Substitutions in a minibinder against a bacterial DUF3310 domain-containing protein

The starting design is an 89-residue minibinder that lays helices 1 and 3 against its target, a bacterial DUF3310 domain-containing protein. Every complex described here is a model, and every binding outcome is a prediction drawn from such models, not a measurement.

Target: MSALEKQVGGGHYRVGGIQPVQYAEANELRFLEACVVKRVTRHNREGGKGRQDIEKAIHELQLLLELRYGGES

Starting design: SEAAYKQAEENTKFMFRLLKEFSNEAKKHFKARKIPNQAEYERQLDSIIAKIEIAKNNVDEAAVDILNSQLVDVMAAMEKDLEELRAAQ

A model of the two together, with the target as the first chain:
Amino acid sequence: MSALEKQVGGGHYRVGGIQPVQYAEANELRFLEACVVKRVTRHNREGGKGRQDIEKAIHELQLLLELRYGGES
Amino acid sequence: SEAAYKQAEENTKFMFRLLKEFSNEAKKHFKARKIPNQAEYERQLDSIIAKIEIAKNNVDEAAVDILNSQLVDVMAAMEKDLEELRAAQ
């Protein structure tokens, strides 16, 4: 039984769910985009960093604007 | 399980590939914009890229966030220099 191990107690828990990194790979996201997806997925869950995750995601989006759009405001 | 272990390894390798591509993209981007202190920034970015290669070869998942943070700090400094350069024009 793979990572999709089924447990009655774990039923449809995250067995069929998609990790942020798997989503990023499937959709060919770049690094900053993958980081933002990870942070917004996990900020309020176990292992998340709360406000810090959101603050870092904002900063990463600002860097993305510069890299993709040349600093246009 | 074995499948879960293999998936985690592939995820880590994918993230390091993205991180390396990002580091090289950043280096080219800010160099093209002629920010001051280019030699120092390139030395810092080359150091980070070397660390990425080591962490990738070791499949060191914990290093992804550490190296991301170090890279973003260098980029924040370069972005600030770029903002100042643009404001002076």
């Amino acid at each position: 039984m793979s990572a999709l191990e089924k447990q009655v107690g774990g039923g449809h828990y995250r067995v069929g769910g998609i990790q942020p990194v798997q989503y990023a790979e499937a959709n060919e996201l770049r690094f900053l985009e993958a980081c933002v997806v990870k942070r917004v997925t996990r900020h309020n869950r176990e292992g998340g960093k709360g406000r810090q995750d959101i603050e870092k995601a904002i900063h990463e989006l600002q860097l993305l604007l510069e890299l993709r759009y040349g600093g246009e405001s | 399980s074995e499948a879960a272990y293999k998936q985690a390894e592939e995820n880590t390798k994918f993230m390091f590939r993205l991180l390396k591509e990002f580091s090289n993209e950043a280096k080219k981007h800010f160099k093209a914009r002629k920010i001051p202190n280019q030699a120092e920034y390139e030395r810092q970015l080359d150091s980070i890229i070397a660390k990425i290669e080591i962490a990738k070869n070791n499949v060191d998942e914990a290093a992804v966030d550490i190296l991301n943070s170090q890279l973003v700090d260098v980029m924040a400094a370069m972005e600030k220099d770029l903002e100042e350069l643009r404001a002076a024009q």

Along binder helix 1, N11 and F14 lie against target V21, while M15, L18, L19 and F22 gather around target F31. On binder helix 3, V72, M75 and E79 cover target L63, and D65 pairs with target K38. Binder H29, R33 and R86 make polar contacts with target E66.

Each design carries a pair of binder substitutions and is compared with the reference, the best design so far, which at first is the starting design.

1. With M15L and H29L, predicted binding drops sharply. The variant cannot be placed reliably, so its contacts are unknown. In the reference, M15 touches target V21 and F31, and H29 hydrogen-bonds to target E66. A leucine side chain cannot make that bond, which may contribute.

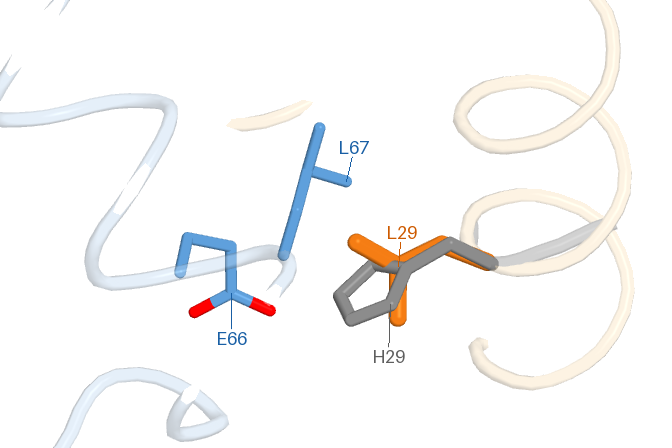
H29L overlaid on the reference pose near target E66 and L67, with the old side chain gray, the new one orange and target residues blue. In every panel, a dashed line is a polar contact in that particular model; the text follows the consensus of the predictions, so the two can differ.

2. The predicted effect of Q7L and F22E on binding is positive. Position 7 only grazes the target either way. E22 keeps phenylalanine's contacts with target F31 and L32, leaves L67, and adds a salt bridge to target R30 and hydrogen bonds to the F31 and L32 backbone. A carboxylate plausibly suits this helix end, where backbone amides lack partners. Both substitutions carry forward.

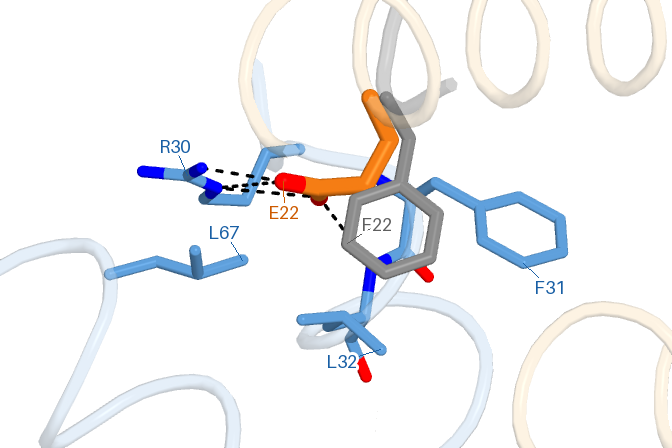
F22E with target R30, F31, L32 and L67.

3. For modeled binding, M15A and A76L are beneficial. A15 gives up methionine's contacts and binder E22 loses its backbone bonds, but L76 rests on target H59 and L63, where alanine hardly reached. Binder L71 and V72 also meet target F31. The added helix 3 packing may outweigh the losses, and this design becomes the reference.

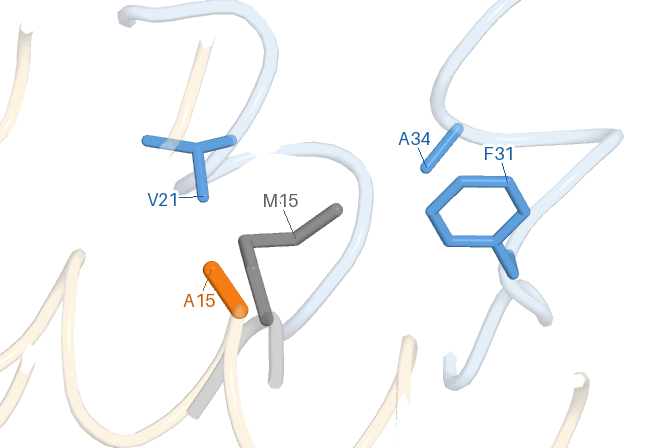
M15A with target V21, F31 and A34.

4. The binder bearing M75I and L76E is predicted to hold the target about as well as the reference. I75 trades target F31 and L32 for L67, while E76 leaves target L63 and hydrogen-bonds to H59. These exchanges may balance, and the reference stays.

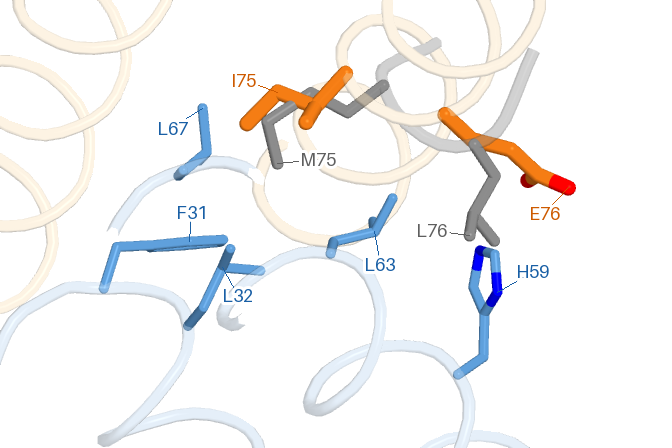
M75I and L76E with target F31, L32, H59, L63 and L67.

5. N11L with D65R is computed to be strongly unfavorable. L11 still touches target V21 but loses the hydrogen bond to target Q19. R65 loses the salt bridge to target K38 and finds no lasting partner, as expected of a positive charge near lysine. Either loss could matter.

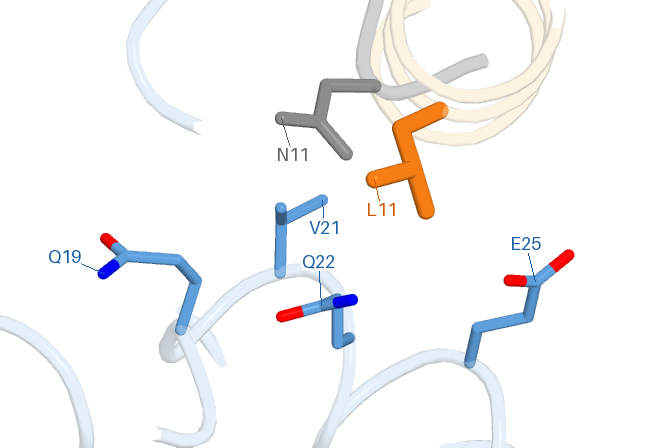
N11L with target Q19, V21, Q22 and E25.

6. With L7Q and L19A, the modeled interaction is reinforced. The restored glutamine hydrogen-bonds to target Q22, and A19 still reaches target F31 despite its size. Elsewhere, binder S69 gains a hydrogen bond to target R39. The new bonds, reduced crowding or both may help, and the pair joins the reference.

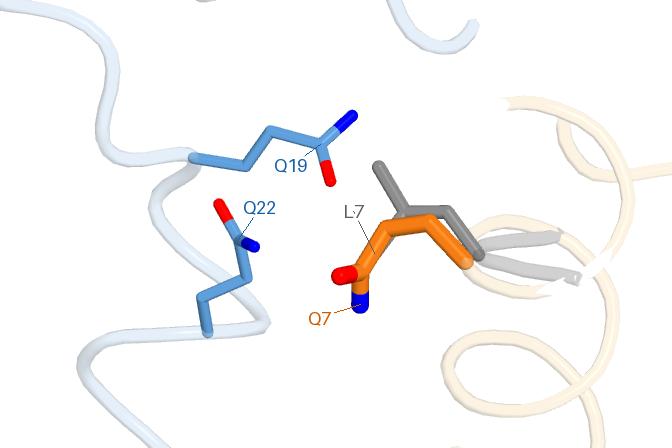
L7Q with target Q19 and Q22.

7. Given A19R and R33A, predicted binding falls steeply. R19 still touches target F31 but brings bulk and charge into a nonpolar cluster. A33 forfeits the salt bridge to target E66, and binder Q7 parts from target Q22. Both substitutions are plausible causes.

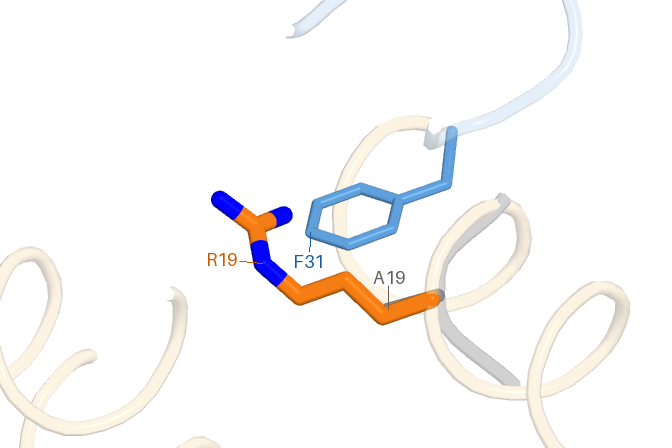
A19R with target F31.

8. The computed effect of V72M and M75V is strongly negative. M72 extends to target L32 and C35, but V75 no longer reaches target F31, and binder D65 and S69 lose their links to target R42 and R39. The longer residue at 72 may gain contacts at its neighbors' expense.

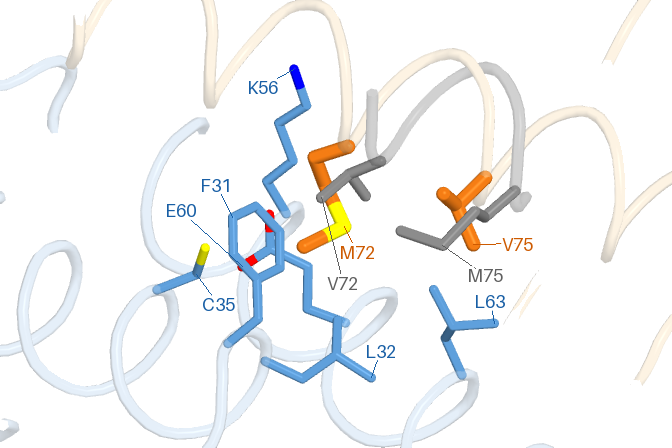
V72M and M75V with target F31, L32, C35, K56, E60 and L63.

9. For predicted binding, E22R and L76P are very harmful. No dependable pose emerges, so any explanation rests on chemistry. In the current reference E22 pairs with target R68, which arginine would repel. Proline probably distorts helix 3 where L76 lay on target H59 and L63.

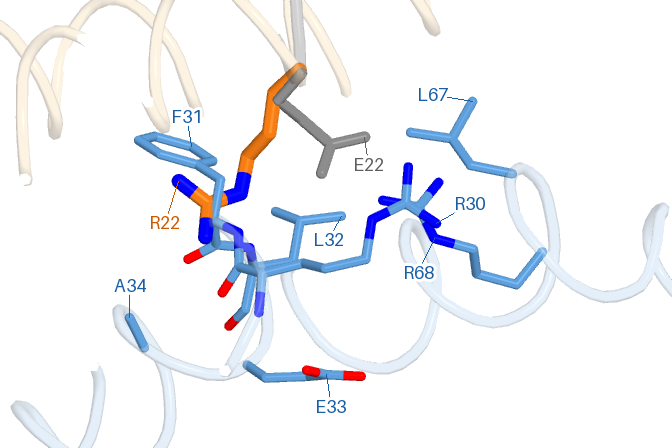
E22R overlaid on the reference pose near target R30, F31, L32 and R68.

10. The binder bearing S69D and V72M is expected to bind about as well as the reference. D69 replaces a hydrogen bond to target R39 with salt bridges to both K38 and R39. M72 again reaches target L32 and C35, while binder M75 leaves target L63. The charge pairing may offset a cost of M72. Neither substitution is kept.

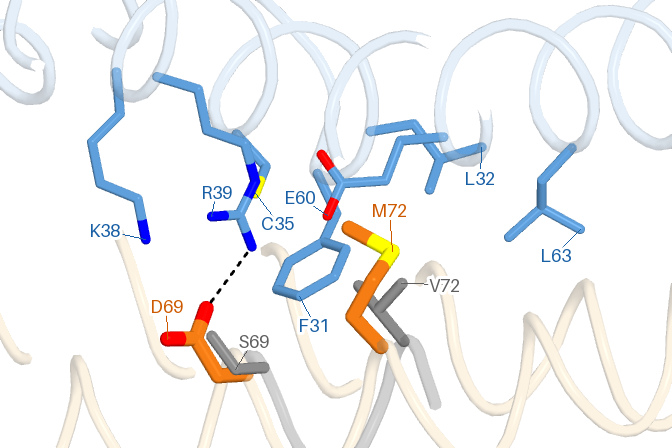
S69D and V72M with target F31, L32, C35, K38, R39 and E60.

11. L18A with E25Y has essentially no predicted effect. A18 retains target F31 but loses R30. Y25 exchanges a salt bridge to target R30 for packing and a backbone hydrogen bond at target L67, and binder R17 pairs with target E25. The lost contacts seem replaceable, and the reference stands.

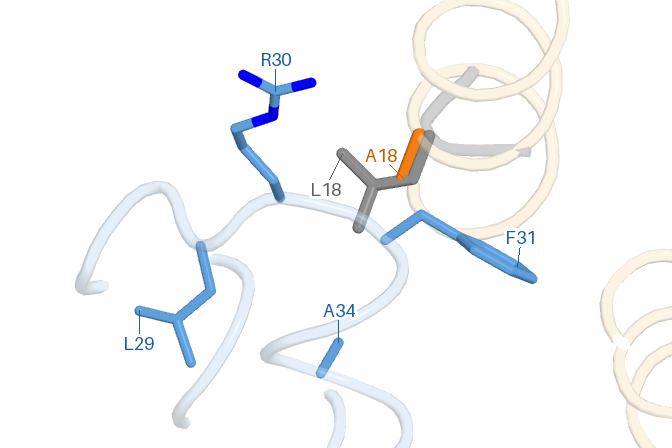
L18A with target L29, R30, F31 and A34.

12. With N11V and E22F, the modeled interaction is severely undermined. V11 cannot hydrogen-bond to target Q19. F22 spreads onto target L63 and L67 but gives up the salt bridge to target R68, and binder Q7 loses target Q22. The extra nonpolar contact apparently cannot repay these polar losses.

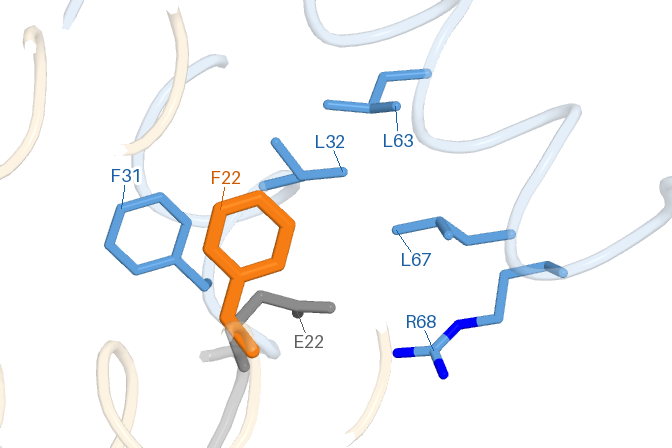
E22F with target F31, L32, L63, L67 and R68.

13. Given E25Q and N68H, predicted binding stays about level. Q25 merely brushes target R30, and H68 lies against target F31 as asparagine did. This again suggests that the salt bridge from binder position 25 is dispensable. The reference is unchanged.

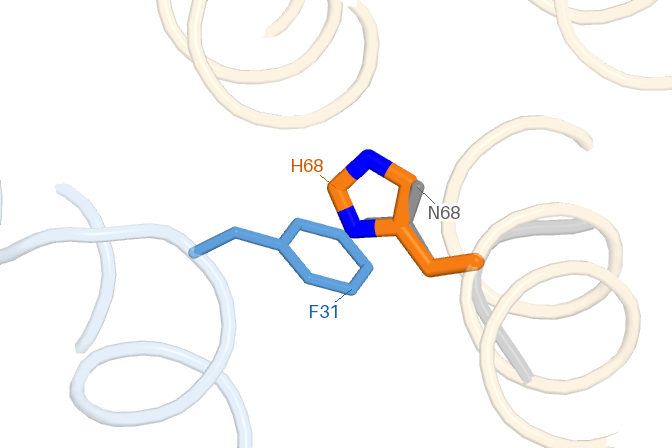
N68H with target F31.

14. The effect of A19F and L76N on modeled binding is strongly negative. N76 scarcely reaches target H59 and L63, which leucine covered. F19 touches target F31 just as alanine did, so its ring may mostly add crowding. Binder links to target R39 and R42 also disappear.

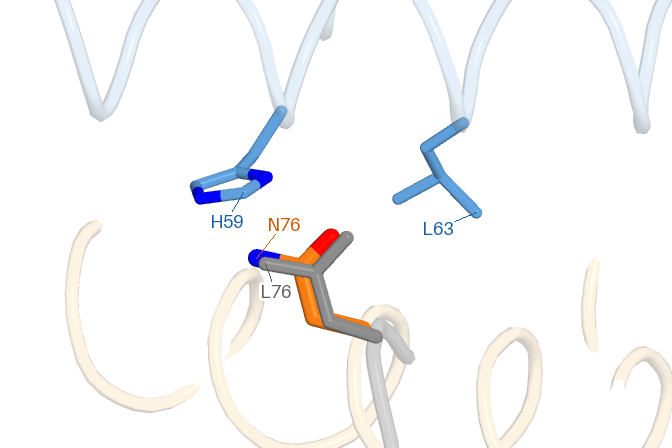
L76N with target H59 and L63.

15. For predicted binding, V72M and D73E are harmful. E73 preserves the salt bridge to target K56. M72 adds target L32 and C35 while, as in design 8, the links to target R39 and R42 vanish. That recurrence casts suspicion on methionine, although it is never tested alone.

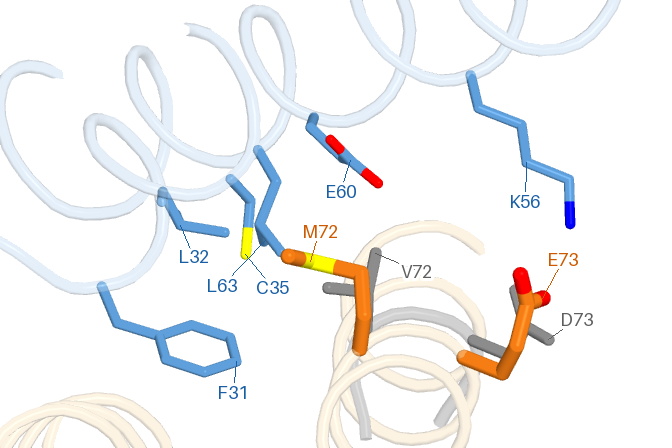
V72M and D73E with target F31, L32, C35, K56, E60 and L63.

16. The binder bearing L18E and E22R is predicted to hold the target far less well than the reference. Its placement is too uncertain to read contacts from. L18E puts a charge where leucine lay against target R30 and F31, and E22R reverses the charge facing target R68. Both designs with R22 fare badly, consistent with repulsion.

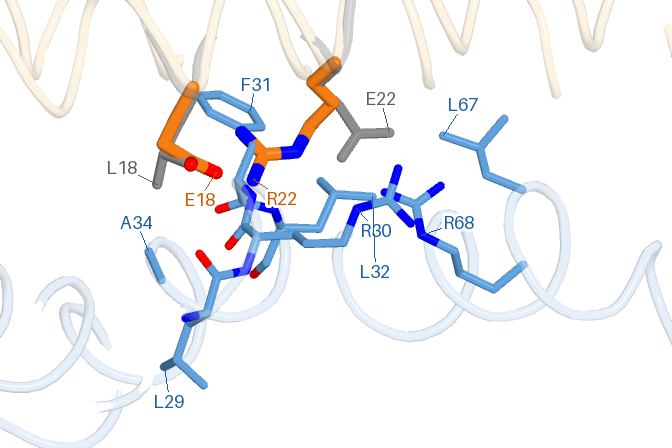
L18E and E22R overlaid on the reference pose near target R30, F31, L32 and R68.

17. E25V with L82N is computed to be roughly neutral. V25 drops the salt bridge to target R30 and only skims L67 and R68. N82 hydrogen-bonds to target E66 in place of leucine's packing. Both positions appear tolerant, and the reference remains.

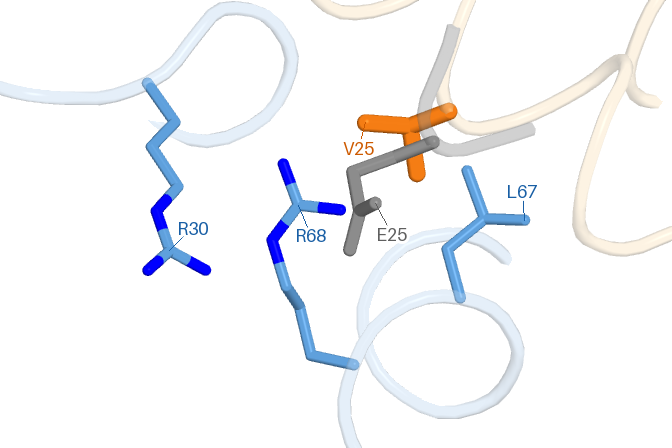
E25V with target R30, L67 and R68.

18. With F14V and A19L, the predicted interaction is greatly weakened. V14 keeps target V21 and E25 but loses A24, and binder N11 loses its bond to target Q19. L19 touches only target F31, as alanine did. Binder E22 regains its bonds to the target backbone, but these apparently cannot offset the missing ring, the added bulk at 19, or both.

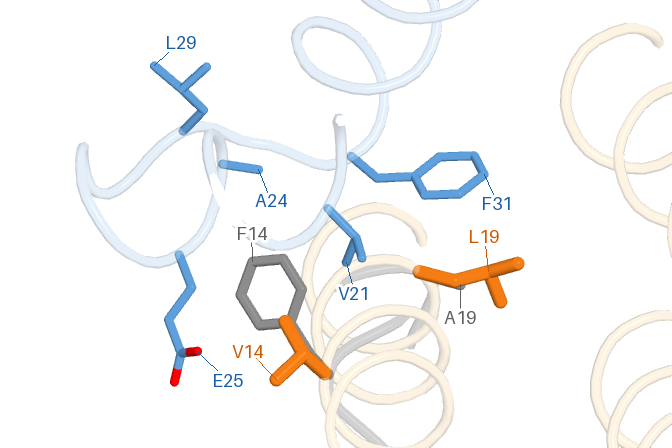
F14V and A19L with target V21, A24, E25, L29 and F31.

Design 6 is the best overall, with a confidently modeled interface and far better predicted binding than the starting design. It differs from the start by M15A, L19A, F22E and A76L.

Final design: SEAAYKQAEENTKFAFRLAKEESNEAKKHFKARKIPNQAEYERQLDSIIAKIEIAKNNVDEAAVDILNSQLVDVMLAMEKDLEELRAAQ

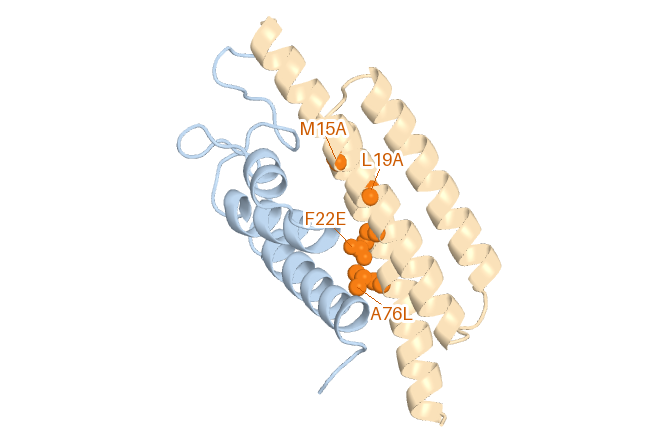
The final complex, with the target pale blue, the binder pale orange and side chains that differ from the start as orange spheres.

The predictions favor a closely fitted nonpolar core over target F31 and L63, although paired substitutions leave each position's role an inference. On the binder, that means alanines at 15 and 19, valine at 72, methionine or perhaps isoleucine at 75, and a residue at 76 that reaches target H59, such as leucine. Binder F14 extends the packing to target V21 and A24.

Around this core, they favor matched polar partners: binder N11 for target Q19, Q7 for target Q22, E22 near target R30 and R68, D65 for target K38 and R42, and H29 and R33 for target E66. Binder positions 25, 68 and 82 appear to allow variation. The predictions argue against positive charge at binder 22 or 65, nonpolar replacements at 11, bulk at 19, proline within helix 3, and extra packing that costs polar contacts.